# Redesigning a minibinder against RimP, substitution by substitution

The target is ribosome maturation factor RimP from Bacteroidota.

Target sequence: MISKELVNQHIEEWINNKPFFLVDLNISTDLRIAIEIESVEGNVSIDDCADLSKHVESCLNTLDADFSLDVSSAGIGQPFKVFRQYQKHLGEAVDVRLKNGQKLTGTLLNCDEEKFCLSVQRKVKPEGAKRPKLVEQQECYTHEETVSVSSKIIF

Starting binder sequence: SRERRKRELLLLMRERHQELNKEARVNFAVEAQPYVVMIEEEDLSDEELDEIRRRVEEIYEKYKRLAQ

The two are predicted to dock like this:
Amino acid sequence: MISKELVNQHIEEWINNKPFFLVDLNISTDLRIAIEIESVEGNVSIDDCADLSKHVESCLNTLDADFSLDVSSAGIGQPFKVFRQYQKHLGEAVDVRLKNGQKLTGTLLNCDEEKFCLSVQRKVKPEGAKRPKLVEQQECYTHEETVSVSSKIIF
Amino acid sequence: SRERRKRELLLLMRERHQELNKEARVNFAVEAQPYVVMIEEEDLSDEELDEIRRRVEEIYEKYKRLAQ
């Protein structure tokens, strides 16, 4: 029987000593298997996806079951799904959407399993000033209060 | 043109950021962040763009040195 646990074992075999990590694994009831990976540094190539697909297919073809397999890279600008994506993007600009409807853009400073912190530039008007000024503020948010975090290329 | 110079300056900042290790990248990005906002939102003279370039290079050299 094809299960998430079995497919994950074969993904981990392939990842061993390679600079990739699993972002998402979905298996539908009709055995449509979707695997998303990301590179520790830089980008996942088409060849990397094909190589993982070939590995997983060869392992699963020993079973008497029909399946389909799709391997892709996590998309640029797509919401982060795993902690390793936060770690990869430390020091980079991110777009954040909070459950309270707030949207933020800032530099990702740090992260752990419960929260992340941003450096944001906010316009504030100090008492007595005629014009607002940019002030750097460090703000932390829990993953629980966050809808999404995604990378933003400043260019 | 002015817009070309702004674009070239942002590309320089990206290049410098990518040359640093992870800890230094965070520090560089935080200290350089106001200049990104200035480039995107203000009418900057050629002299102001030159000054921002010098500041960016100083920030880069600072964190490159501290990372060694």

All structures and outcomes here are computed predictions, and none is confirmed by experiment.

## Design 1: Q33K + E41K

Both positions lie on the binder's second helix. Q33 hydrogen bonds to the backbones and side chains of target T107 and S119 and rests against Q121, while binder E41 forms a salt bridge with target K123.

The design ranks lower than the starting binder, which remains the current lead. No reliable binding pose emerges. Lost hydrogen bonds or repulsion from target K123 could each be responsible.

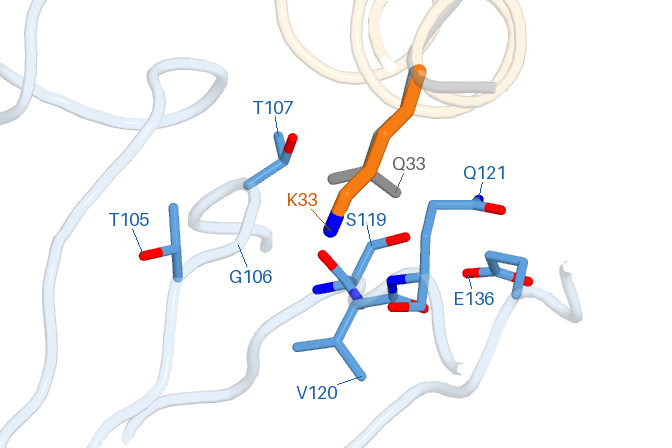
Q33K laid onto the earlier pose near target T107, S119 and Q121, with the old side chain gray, the new one orange and target residues blue. Here and below, any dashes link polar atoms that lie close in one sampled model; the text counts only contacts that most of the models share.

## Design 2: K22M + V30I

K22, in the binder's loop, grazes target E41 and Q87. V30, on the second helix, sits against target S119 and E136.

This pair ranks lower than the current lead and is dropped. The binder's placement becomes uncertain. Isoleucine may crowd the valine's site, or the loop may need its lysine.

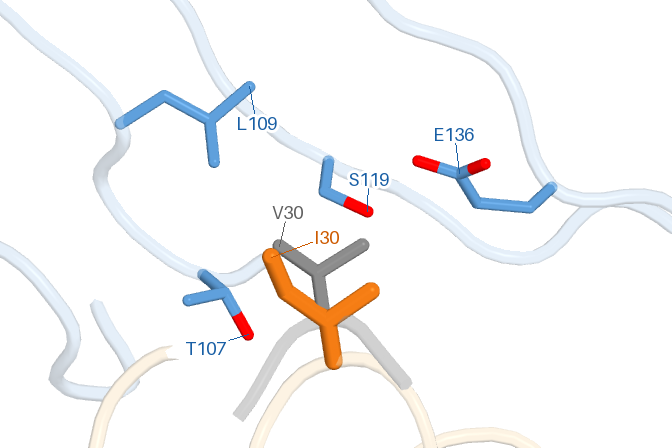
V30I beside target T107, L109, S119 and E136.

## Design 3: L11F + R14E

On the binder's first helix, L11 makes a hydrophobic contact with target F155, which binder R14 only just reaches.

The ranking is essentially unchanged, and the current lead stays. The pose is different, however: F11 has no consistent partner, and E14 lies against target M1. A similar rank can thus conceal a different interface.

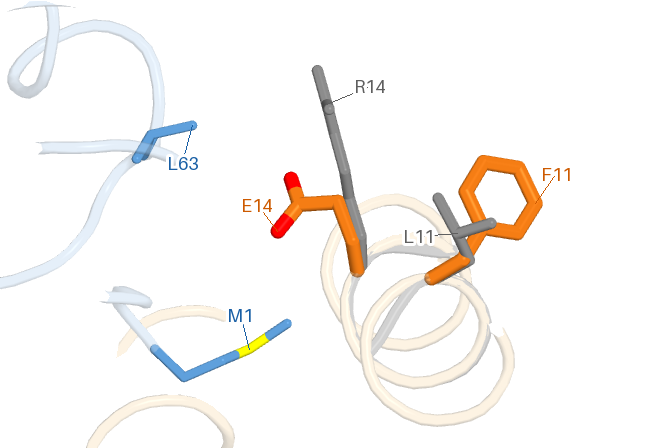
L11F + R14E with target M1 and L63, the old binder laid onto the new pose.

## Design 4: V26F + A29H

These small side chains on the binder's second helix both touch G91 in a target strand, and A29 also meets target T107.

The result ranks lower, so neither substitution is kept. No dependable pose is predicted. Glycine lets a helix approach closely, and one or both rings may be too bulky for that gap.

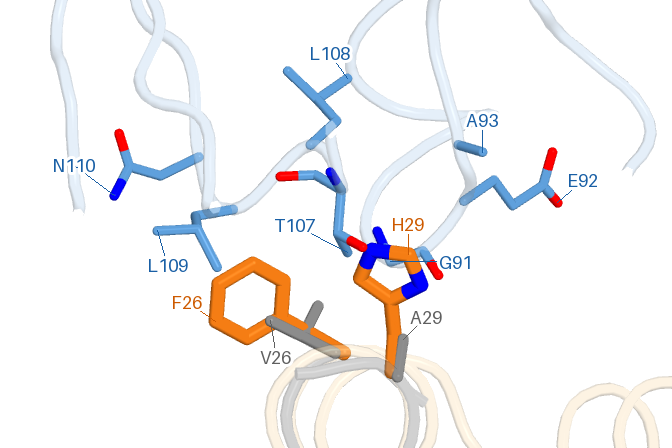
V26F + A29H laid onto the earlier pose near target G91, E92 and T107.

## Design 5: Q33L

Binder Q33 now changes alone. Its amide supplies the hydrogen bonds to target T107 and S119, and the side chain also leans on target Q121.

With leucine, the design ranks lower and is set aside. The binder has no settled position. Leucine is similar in size but its side chain cannot hydrogen bond, and in this sequence nothing appears to make up for the loss.

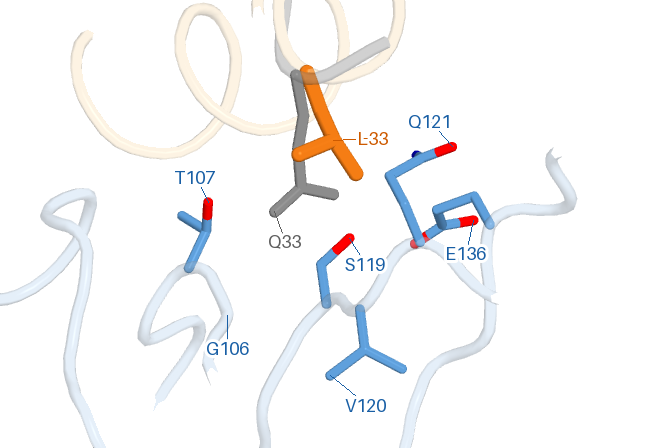
Q33L laid onto the earlier pose near target T107, S119 and Q121.

## Design 6: K22E

This substitution reverses the charge of binder K22, the loop residue in marginal contact with target E41 and Q87.

It ranks lower, leaving the current lead in place. The pose is unreliable, perhaps because glutamate repels target E41. Both designs that remove this lysine lose ground, which suggests its charge matters despite so little contact.

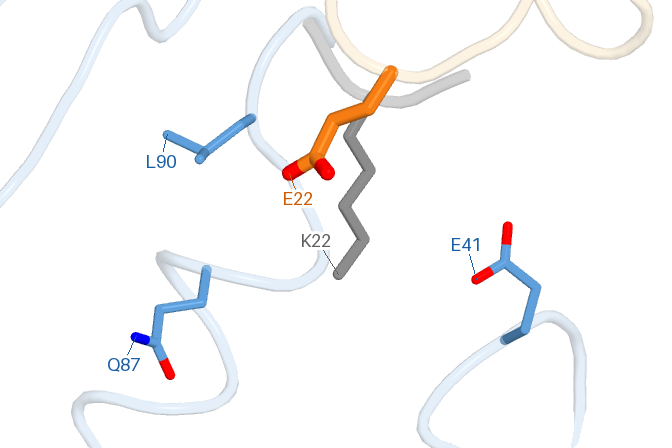
K22E near target E41, Q87 and L90.

## Design 7: R25Y

R25, early in the binder's second helix, only brushes target E41 and G91.

The design ranks far higher and becomes the current lead, so R25Y is carried forward. Y25 lies against target G91 and E92 and hydrogen bonds to E92, while binder V30 gains a contact with target T107. Tyrosine probably suits this spot because its flat ring can cover the backbone exposed at glycine while its hydroxyl serves a polar neighbor.

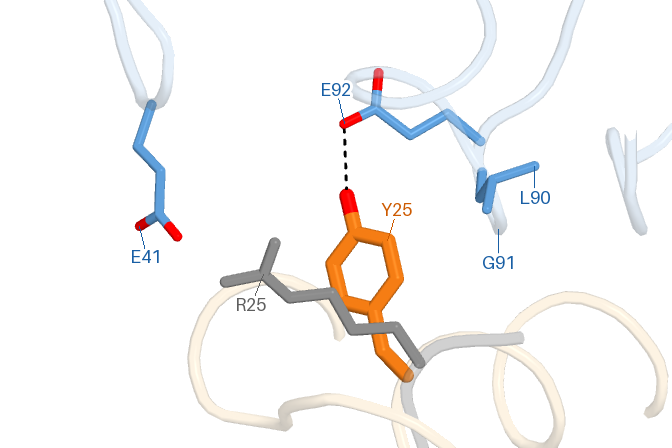
R25Y with target E41, L90, G91 and E92.

## Design 8: E40R

In the current lead, E40 near the end of the second helix forms a salt bridge with target K152.

Reversing the charge gives a design that ranks far lower, and E40 stays. No trustworthy pose remains. The likely cause is that an attractive pair gives way to two neighboring positive charges.

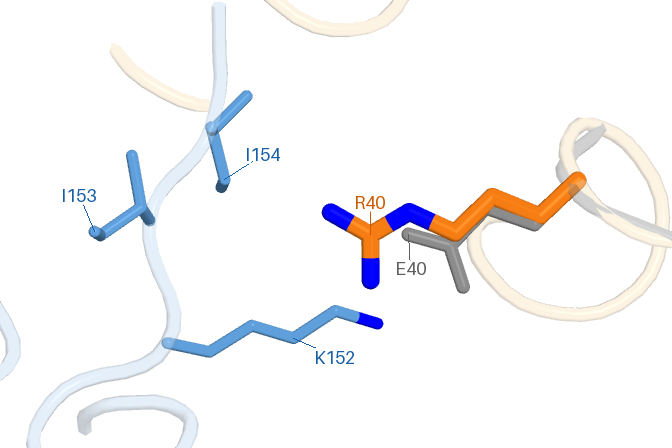
E40R laid onto the earlier pose near target K152, I153 and I154.

## Design 9: A29G + V37A

Both substitutions shorten side chains on the second helix. In the current lead, A29 lightly touches target G91 and T107, and V37 nestles against target Q121 and L134.

Together they rank far lower and are discarded. The prediction cannot place the binder with confidence. Alanine may be too short to reach target L134, though this pair cannot separate that effect from the glycine's.

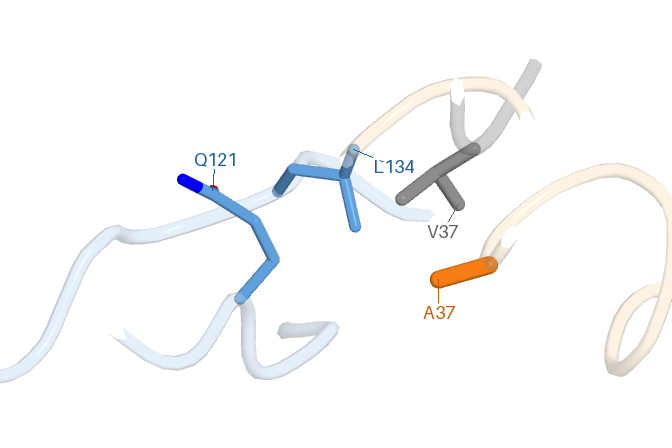
V37A beside target Q121 and L134.

## Design 10: M38D

Binder M38, on the second helix, makes only glancing contact with target L134.

The design ranks far lower, so methionine is retained. Its pose is uncertain, and the small original contact does not explain so large a drop. Aspartate may destabilize the helix or sit poorly beside a hydrophobic residue.

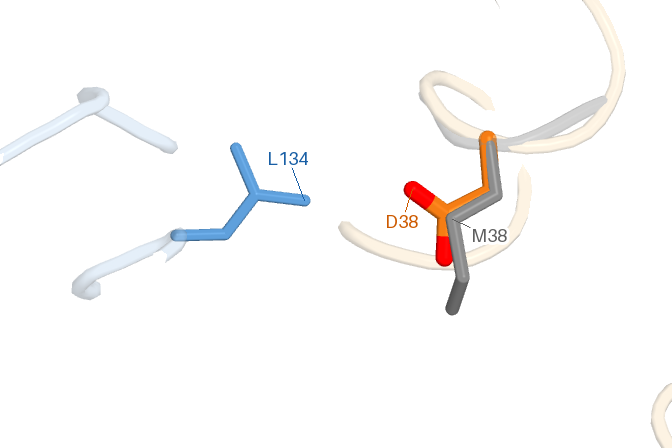
M38D laid onto the earlier pose near target L134.

## Design 11: V26S + P34T

Along the binder's second helix, V26 covers target G91 and P34 meets target Q121.

Against the current lead, this combination ranks far lower and is not kept. No clear binding mode is predicted. Both substitutions put a hydroxyl where a nonpolar side chain made contact, so either could weaken the packing.

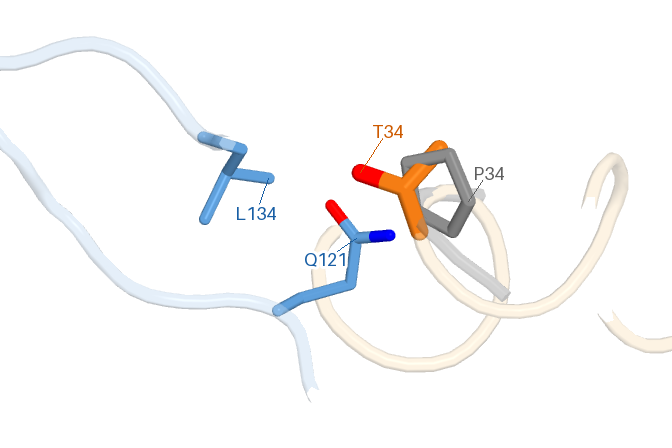
P34T laid onto the earlier pose near target Q121 and L134.

## Design 12: H17S + E41V

H17, on the binder's first helix, hydrogen bonds to the backbone of target G91. Binder E41, on the second, has only a faint contact with target K123 in the current lead.

The design ranks far lower and is dropped. Its placement is doubtful. Serine is probably too short to preserve the hydrogen bond, although losing the glutamate's charge may also contribute.

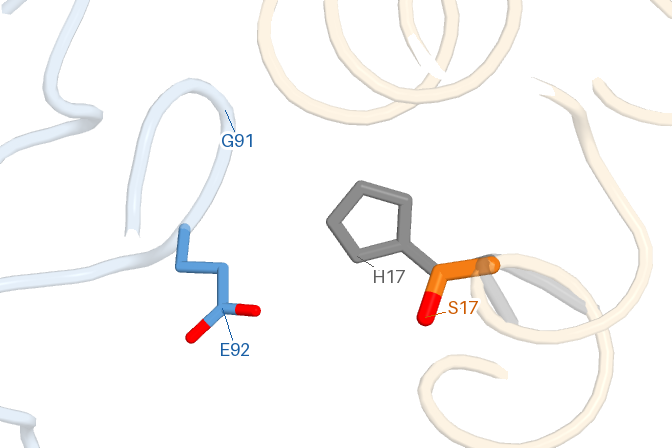
H17S laid onto the earlier pose near target G91 and E92.

## Design 13: R7K

R7, on the binder's first helix, skims target F155.

The design ranks about level with the current lead, which is retained. K7 makes no persistent contact with the target. Exchanging one positive residue for another at the edge of the interface seems to matter little.

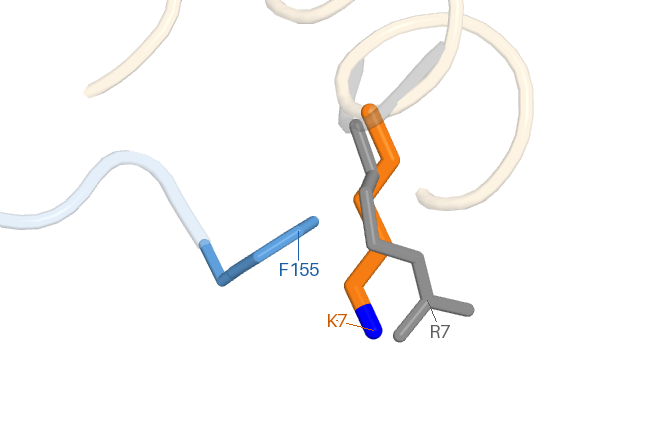
R7K near target F155.

## Design 14: Q33K + M38L

On the binder's second helix, Q33 still hydrogen bonds to target T107 and S119 and touches Q121, while M38 just reaches target L134.

This design ranks far lower, and neither substitution goes forward. It yields no convincing pose. Both designs containing Q33K fall back, hinting that a charge fits poorly against these strands, but neither tests it alone.

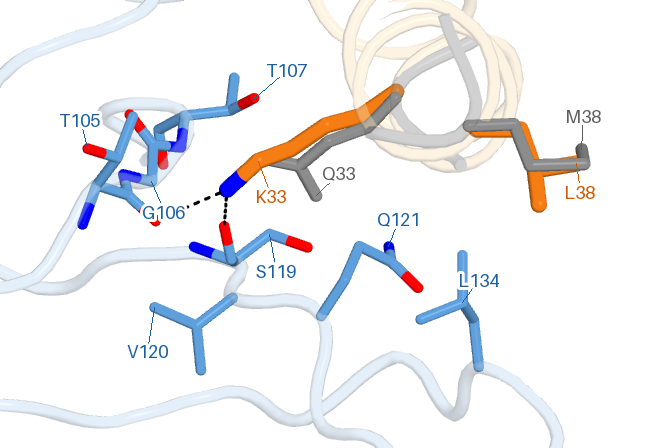
Q33K + M38L with target T107, S119, Q121 and L134.

## Design 15: A29M + V37A

Binder A29, in light contact with target G91 and T107, grows larger. Binder V37, which rests on target Q121 and L134, shrinks.

The current lead stands, as the pair ranks far lower. The binder cannot be reliably positioned. V37A again accompanies a large drop, consistent with a need for bulk there, though methionine could also crowd the target strands.

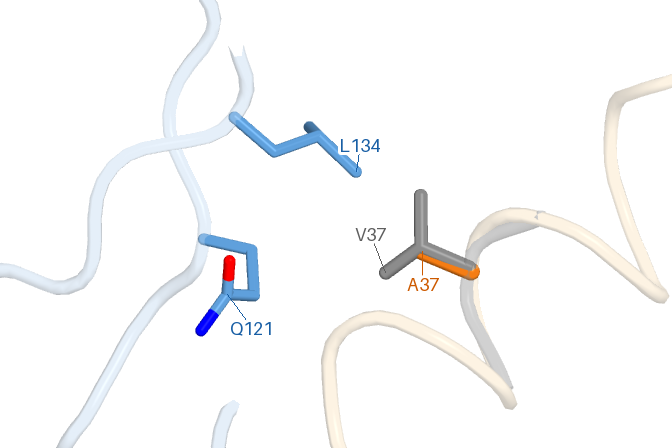
V37A laid onto the earlier pose near target Q121 and L134.

## Design 16: P34K + V37I

These residues lie about a turn apart on the binder's second helix. Both touch target Q121, and V37 also contacts target L134.

The design ranks higher and takes over as the current lead, adding both substitutions to R25Y. K34 and I37 keep the same partners, so the contacts alone do not explain the gain. Replacing proline may make the helix more regular, and isoleucine may fill the space by target L134 more fully.

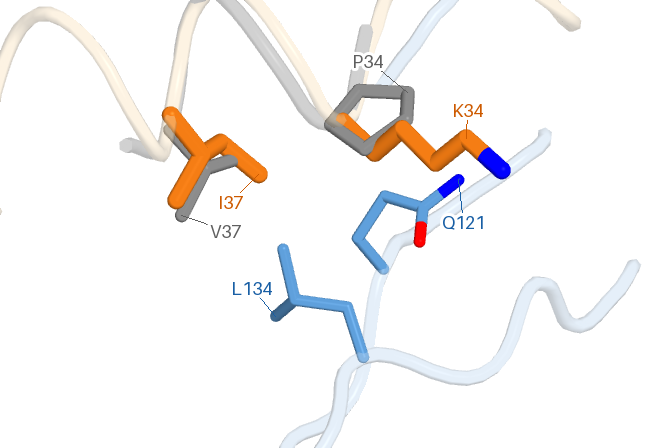
P34K + V37I beside target Q121 and L134.

## Design 17: A29G + Q33L

On the current lead's second helix, A29 only grazes target G91 and T107. A turn away, Q33 hydrogen bonds to target T107 and S119 and lies against Q121.

This pair ranks higher, and the design becomes the current lead. The backbone of G29 hydrogen bonds to target T107, and L33 settles against target G106 and Q121. Elsewhere, binder L10, R14 and K34 gain contacts with target I154, F155 and L134, respectively.

Q33L ranks lower alone in design 5, and A29G is part of the large drop in design 9. Here glycine may let the helix approach closely enough to trade the glutamine's hydrogen bonds for a backbone bond and leucine packing. The substitutions already carried forward may also enable that trade, so a loss in one sequence need not rule a residue out in another.

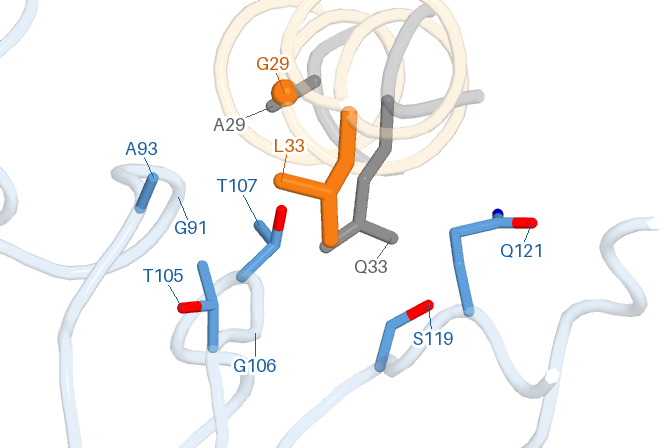
A29G + Q33L with target G91, G106, T107, S119 and Q121.

## The final design and what RimP favors

The best overall is design 17, carrying R25Y + A29G + Q33L + P34K + V37I. It ranks far higher than the starting binder, and its interface is predicted with confidence.

Final binder sequence: SRERRKRELLLLMRERHQELNKEAYVNFGVEALKYVIMIEEEDLSDEELDEIRRRVEEIYEKYKRLAQ

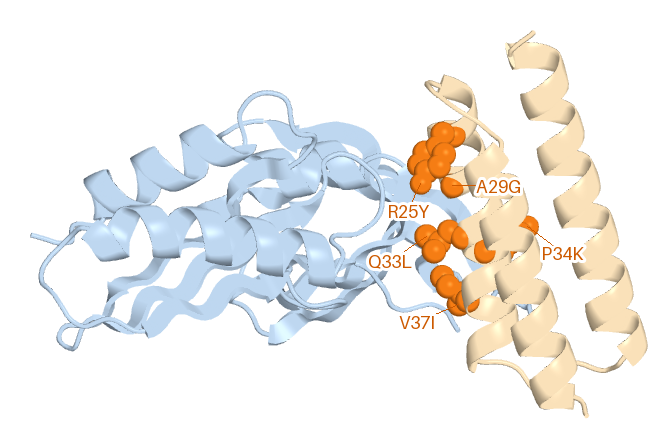
The whole final complex, with the target pale blue, the binder pale orange and the side chains that differ from the start as orange spheres.

The predictions favor a binder whose second helix lies close along the target's strands. The clearest preference is for tyrosine at binder position 25, against target G91 and E92. Compact residues follow it: V26 on target G91, G29 at target T107, and V30 among target T107, S119 and E136. Position 33 suits a hydrogen-bonding glutamine or, alongside G29 in the final sequence, leucine. K34 and I37 are favored as a pair over target Q121 and L134, and an acidic residue at 40 complements target K152.

The first helix adds a hydrogen bond from H17 to the backbone of target G91. Its L10, L11 and R14, together with V36 from the second helix, cover the target's hydrophobic I154 and F155.

The predictions disfavor charge reversal at binder positions 22 and 40, and aspartate at 38. With less certainty, because these come only in pairs, they also argue against bulky residues at 26 and 29, serine at 17 or 26, lysine at 33 and alanine at 37.